# Editing a minibinder against a bacterial PAS domain-containing protein

The starting design was a 77-residue minibinder that laid its first two helices against a largely helical face of its target, a bacterial PAS domain-containing protein.

Target sequence: MLDGMTEQIVRIMYENLPVEIMVIDAEDEIISWNKHDTRLFKRPMTAMGIDFRTYHPADSFAKAEQVIFEMKQGRRDKASFWFDLKIDTNSTERKVLVEFYALRDYNGKYLGCMQCTQDIEDIRHVQGEQRLSEDPRYESLRSVG

Starting binder: MSEADIALAKEMWKIYKKLLERIFEHGFDDLGSDLAIAFFNLYMALKNGEIDGEEARRRFNEMMAEYRRRFEEAKGQ

Predicted complex (target, then binder):
């Protein structure tokens, strides 16, 4: 139940979250993602229902397998890691944060996993404060801490 | 990848995951990591067109036989 939210508002909100989301079910199949046009890790429409390992980065594959296993066993609810990635034609590396969150029903049964990805390069350099009353151009940045 | 390669990959994922879960359940984390790496390399070779489906199936069967053997050896120690 989403309180007073319409289905349209939920879909627009999901698409516009400042976090790149991909969701797998308990069978490891991809069932949803947001930000269809702006993702760092593109997902074609044919990815729906496919095992997420088809699209997984090579250099963390073994660790990801262990994380998912631990989540299925109920021993882990979250994992976080970060790495440098060349994501534009400038070949400039950017720091990317990836997090896994186990999705569980109210009885603790594993329903799947939500993968959250953020380009944090600009945020990790933020210093000091910029408050809303001083400069409204700050809307696209996230404050750390 | 062709439709046949996609179907093969789905079958391989199911079989591989079953063994991997058993290995991790026994606490054999290094063995499980080795299997995951071996499988990933095989899958990428198929996905990138470096091998065809017939060769992928052959290598997969050899890989699974080897890791089942190592799993049984690890349980016996």
């Amino acid at each position: 139940m989403l309180d007073g939210m319409t289905e349209q508002i939920v879909r627009i909100m999901y698409e516009n979250l400042p976090v790149e989301i991909m969701v797998i079910d308990a069978e490891d199949e991809i069932i949803s993602w947001n930000k269809h046009d702006t993702r760092l890790f593109k997902r074609p429409m044919t990815a729906m229902g496919i095992d997420f390992r088809t699209y997984h980065p090579a250099d963390s594959f073994a660790k990801a397998e262990q994380v998912i296993f631990e989540m299925k066993q109920g021993r882990r609810d979250k994992a976080s890691f970060w790495f440098d990635l060349k994501i534009d034609t400038n070949s400039t590396e950017r720091k990317v944060l990836v997090e896994f969150y186990a999705l569980r029903d109210y009885n603790g049964k594993y329903l799947g996993c939500m993968q959250c990805t953020q380009d944090i390069e600009d945020i990790r350099h933020v210093q000091g404060e910029q408050r809303l009353s001083e400069d409204p151009r700050y809307e696209s940045l996230r404050s750390v801490g | 990848m062709s439709e046949a390669d996609i179907a093969l990959a789905k079958e391989m994922w199911k079989i591989y995951k079953k063994l991997l879960e058993r290995i991790f359940e026994h606490g054999f984390d290094d063995l499980g990591s080795d299997l995951a790496i071996a499988f990933f390399n095989l899958y990428m070779a198929l996905k990138n067109g470096e091998i065809d489906g017939e060769e992928a199936r052959r290598r997969f069967n050899e890989m699974m036989a080897e890791y089942r053997r190592r799993f049984e050896e690890a349980k016996g120690q």

On binder helix 1, W13 rested against target D51, R53 and F61. Binder K17 formed salt bridges with target D28 and D51 and hydrogen-bonded to the E27 backbone, while lying against the like-charged R53. Binder Y16, L20 and F24 gathered around target E65, with Y16 hydrogen-bonding to it, and binder E25 met target F69.

On helix 2, binder D29 hydrogen-bonded to target Q66, and binder A36 and F40 shared target F61. Further along, binder Y43 and K47 hydrogen-bonded to target T54. All structures and outcomes here were computed, and none was measured experimentally.

## Step 1: E to P at position 21, F to Q at position 24, A to E at position 36

These edits were computed to be strongly unfavorable, leaving no reliable placement for the binder. Its F24 had covered target E65, Q66 and F69, and its A36 had fitted against target F61 and A62. Losing the ring, crowding in a charge or disrupting helix 1 with proline could each have been responsible.

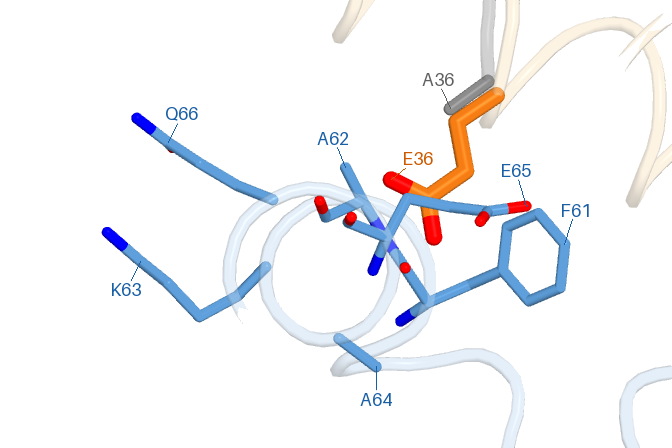
Binder A to E at position 36, overlaid on the earlier pose, with the old side chain gray, the new orange and target residues, including F61 and A62, blue. Each close-up shows one of several predicted models, with close polar atoms joined by dashes; a bond that most other predictions lack is treated as absent in the text.

## Step 2: E to F at position 25

Computed binding went down sharply with this edit alone. Binder E25 had leaned on target F69, so pairing aromatic rings might seem attractive, but no dependable complex emerged. The old contact did not explain why, though a rigid ring may have fitted poorly.

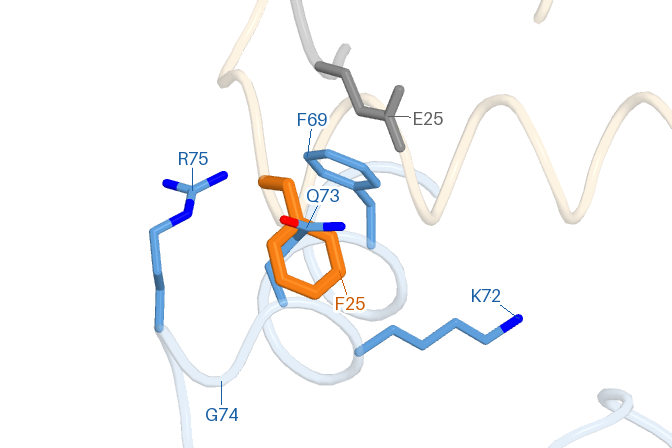
Binder E to F at position 25, overlaid on the earlier pose near target F69, K72 and Q73.

## Step 3: F to S at position 24, I to F at position 37

The predicted effect was strongly negative, and the binding mode became uncertain. Serine probably could not span target E65, Q66 and F69 as binder F24 had. However, binder I37, which had only grazed target A62, also grew bulkier, so the cause remained ambiguous.

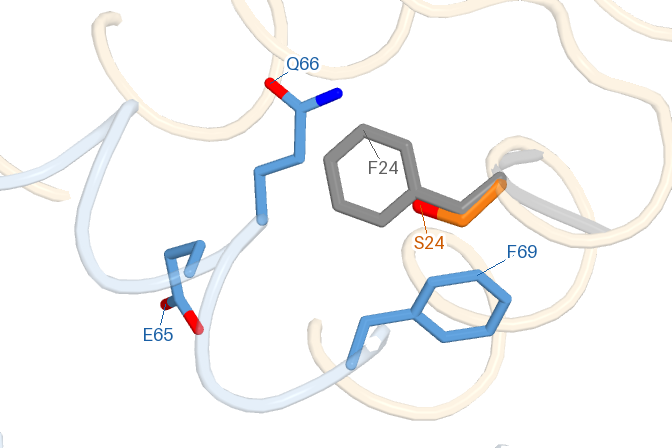
Binder F to S at position 24, overlaid on the earlier pose beside target E65, Q66 and F69.

## Step 4: W to S at position 13, A to Y at position 36

This pair was predicted to be very harmful, with no trustworthy pose. It removed the indole lying against target D51, R53 and F61, and put a large ring where only a methyl group had met target F61 and A62. Crowding there was plausible but was not tested separately.

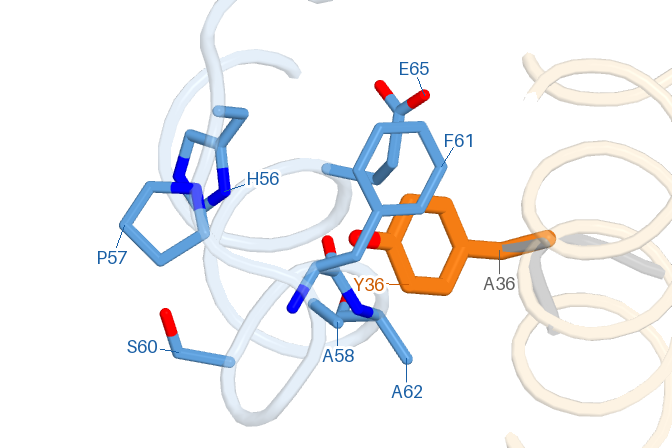
Binder A to Y at position 36, overlaid on the earlier pose near target A58, F61 and A62.

## Step 5: K to D at position 17, F to R at position 24, F to W at position 40

Computed binding dropped steeply, and the binder could not be placed with confidence. Reversing the charge of binder K17 would be expected to repel target D28 and D51. The accompanying edits may also have disturbed packing on target F69 and F61.

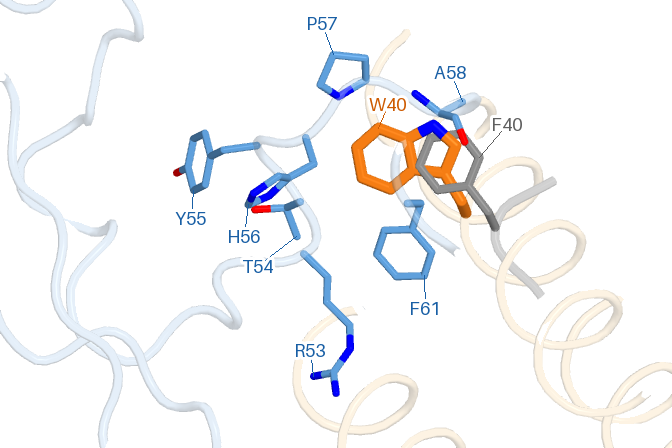
Binder F to W at position 40, beside target H56, P57, A58 and F61.

## Step 6: E to Q at position 21, A to Y at position 36, F to W at position 40

The combination was computed to be highly unfavorable and gave no credible complex. Binder E21 had only brushed target F69 and K72, whereas binder A36 and F40 sat a helical turn apart on target F61. Enlarging both may have held helix 2 off the surface.

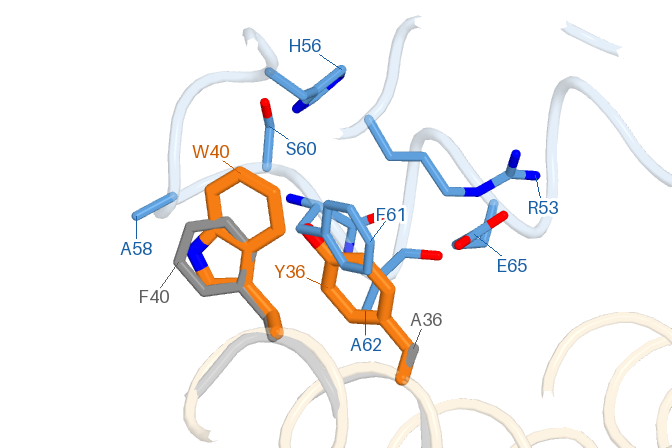
Binder F to W at position 40 and A to Y at position 36, overlaid on the earlier pose around target A58, F61 and A62.

## Step 7: E to D at position 21, E to I at position 25, F to Y at position 40

Together these edits had a large negative predicted effect, leaving no reliable contacts to inspect. Aspartate and β-branched isoleucine suit helices less well than glutamate, so helix 1 may have suffered opposite target F69. The tyrosine's role near target A58 and F61 could not be separated out.

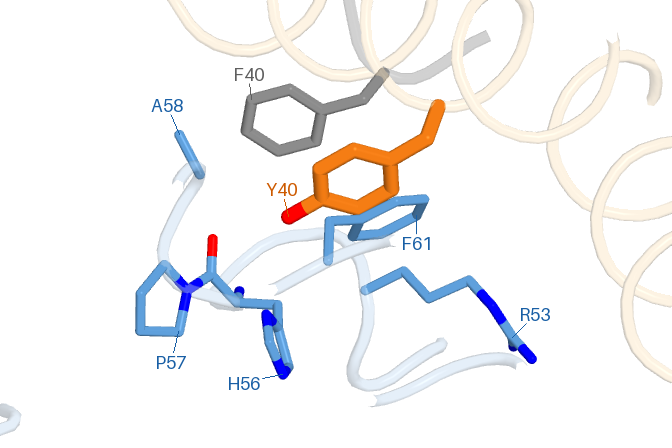
Binder F to Y at position 40, overlaid on the earlier pose near target H56, A58 and F61.

## Step 8: K to M at position 17, E to A at position 21, F to N at position 24

This set was predicted to be severely harmful, and the pose was again unresolved. Methionine could not keep the salt bridges to target D28 and D51, and asparagine offered little nonpolar surface to target F69. Either loss might have mattered.

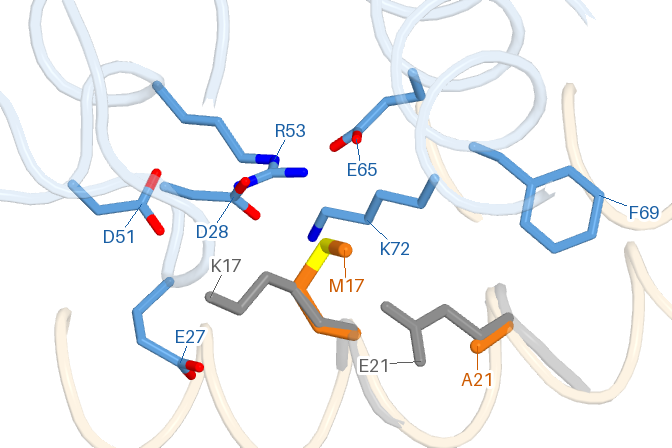
Binder K to M at position 17 and E to A at position 21, overlaid on the earlier pose near target D28, D51 and F69.

## Step 9: F to Y at position 40

On its own, tyrosine was predicted to be harmless, with computed binding about level. The ring kept its packing on target A58 and F61 and added P57, while new hydrogen bonds reached the target backbone at H56 and A58. These may only have repaid the cost of taking the hydroxyl out of water. The starting design remained the current lead.

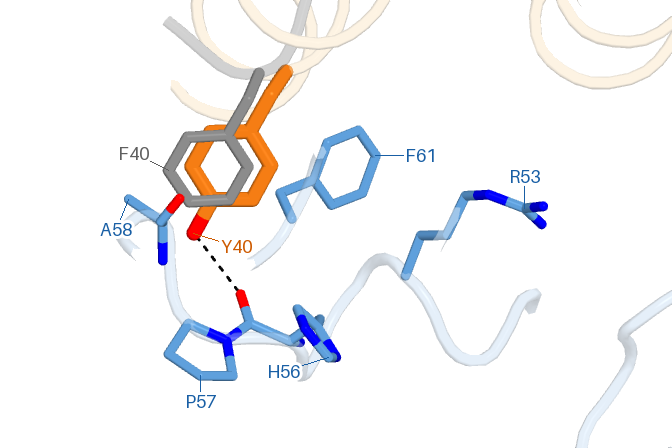
Binder F to Y at position 40, with target H56, P57, A58 and F61.

## Step 10: W to I at position 13

With isoleucine, computed binding went up, and this variant became the current lead. Binder W13 had touched target D51, R53 and F61, but I13 reached only D51. Binder K17 also lost its bonds to target D51 and the E27 backbone. These losses did not explain the gain; perhaps the smaller side chain let the helices settle more comfortably.

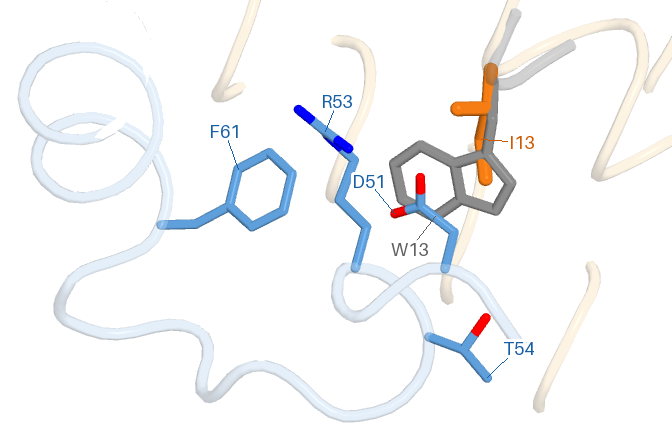
Binder W to I at position 13, near target D51, R53, T54 and F61.

## Step 11: M to L at position 12, D to E at position 34, M to L at position 63

These edits were computed to be favorable and joined I13 in the current lead. None of the positions made lasting contact with the target, before or after. Better internal packing or helix stability was a possible cause, but no single edit could be credited.

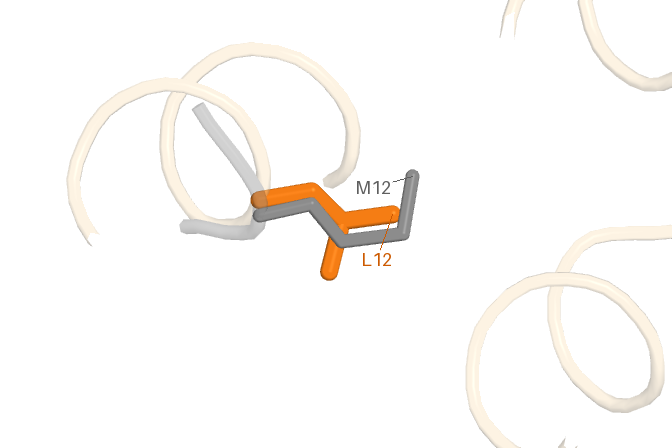
Binder M to L at position 12, with no target residue near enough to draw.

## Step 12: F to L at position 24, K to P at position 47

Computed binding fell far below that of the current lead, with no convincing pose. Leucine kept position 24 hydrophobic but offered target E65, Q66 and F69 a different shape. Proline removed the lysine that had hydrogen-bonded to the target T54 backbone and may have distorted helix 2.

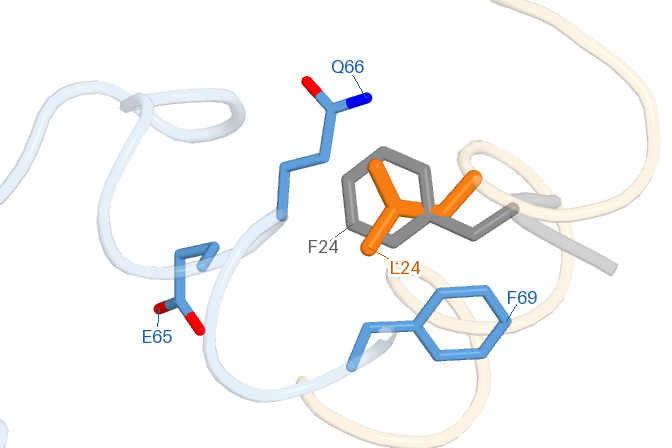
Binder F to L at position 24, beside target E65, Q66 and F69.

## Step 13: K to N at position 17, L to H at position 20

The predicted effect was heavily negative, and no clear interface remained. In the current lead, binder K17 again reached target D51 and the E27 backbone as well as D28, a reach that short, neutral asparagine probably lacked. Histidine simultaneously replaced the leucine against target E65.

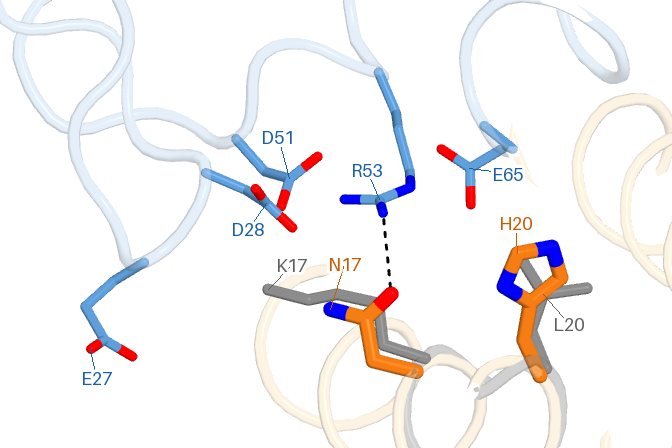
Binder K to N at position 17 and L to H at position 20, near target D28, D51 and E65.

## Step 14: E to L at position 25, F to Y at position 40

This pair was predicted to be helpful, and both edits entered the current lead. Binder L25 lay against target F69, as glutamate had, but gave the ring a nonpolar partner. Binder Y40 retained the packing on target H56, P57, A58 and F61 and added hydrogen bonds to the H56 and A58 backbone. Tyrosine's neutrality in step 9 suggested that leucine contributed, although the background had since changed.

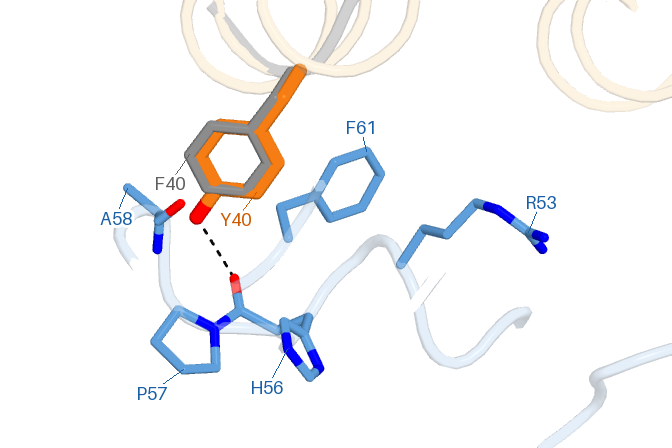
Binder F to Y at position 40, among target R53, H56, P57, A58 and F61.

## Step 15: L to H at position 20

Histidine alone was computed to be very unfavorable, leaving the binder's placement in doubt. Binder L20 had pressed against target E65, probably along its methylene groups, where a polar ring may have fitted badly. This edit could therefore have accounted for step 13 without any change at binder K17.

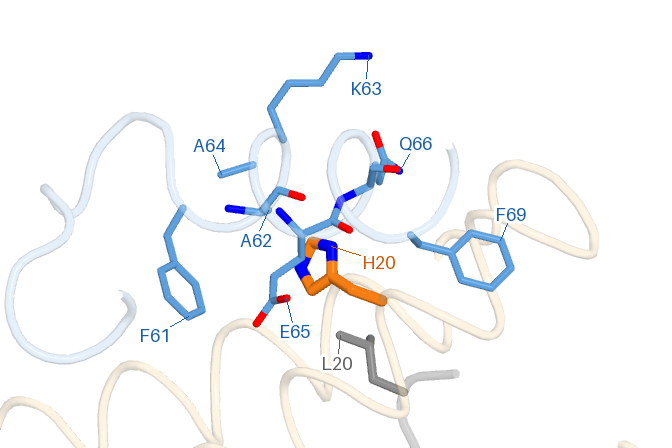
Binder L to H at position 20, overlaid on the earlier pose near target F61, E65 and F69.

## Step 16: I to L at position 13, D to A at position 29, S to N at position 33

Computed binding was essentially unchanged, so the current lead stood. Binder L13 met target D51 just as isoleucine had. Binder A29 gave up a by now marginal contact with target Q66, while binder N33 settled against target A62, which serine had only skimmed.

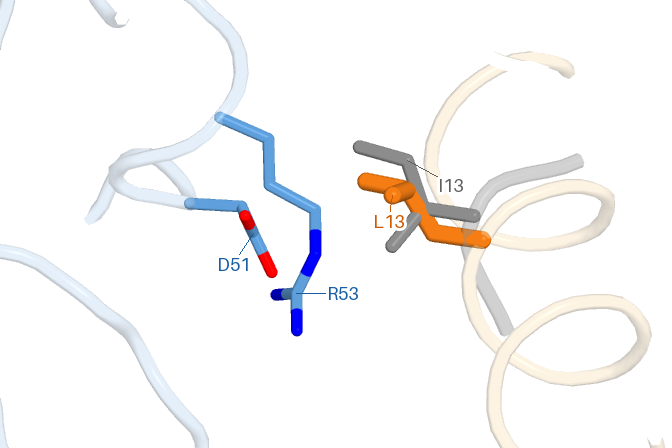
Binder I to L at position 13, beside target D51 and R53.

## The final design and what the target wants

The best design came from step 14, with computed binding far above the start. It carried M to L at position 12, W to I at position 13, E to L at position 25, D to E at position 34, F to Y at position 40 and M to L at position 63.

Final binder: MSEADIALAKELIKIYKKLLERIFLHGFDDLGSELAIAFYNLYMALKNGEIDGEEARRRFNELMAEYRRRFEEAKGQ

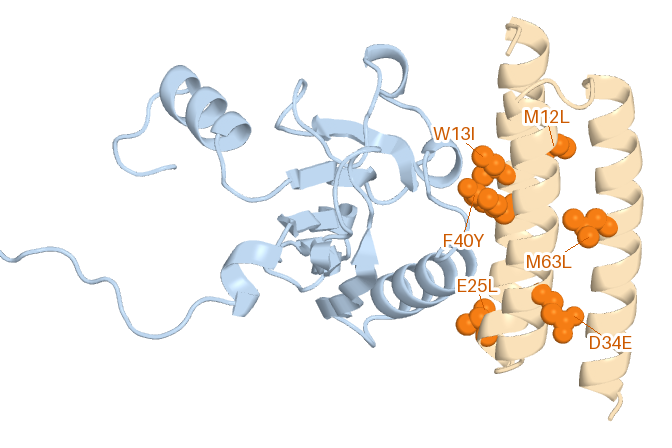
The final complex, with the target pale blue, the binder pale orange and side chains differing from the start as orange spheres.

On binder helix 1, the predictions favored Y16, L20 and F24 around target E65, leucine at position 25 against target F69, and a medium aliphatic side chain at position 13 beside target D51. Binder K17 supplied a positive charge for target D28. On helix 2, they favored a small residue at position 36 against target F61 and A62, and tyrosine or phenylalanine at position 40 by the target's H56 to A58 loop. Binder Y43, M44 and K47 covered target T54 in the confidently modelled final interface.

The clearest things to avoid were histidine at binder position 20 and phenylalanine at 25, each predicted to be harmful alone. The predictions also disfavored every variant that replaced binder K17 or F24, enlarged A36, placed tryptophan at 40 or put proline in an interface helix, though those edits were only ever tested alongside others.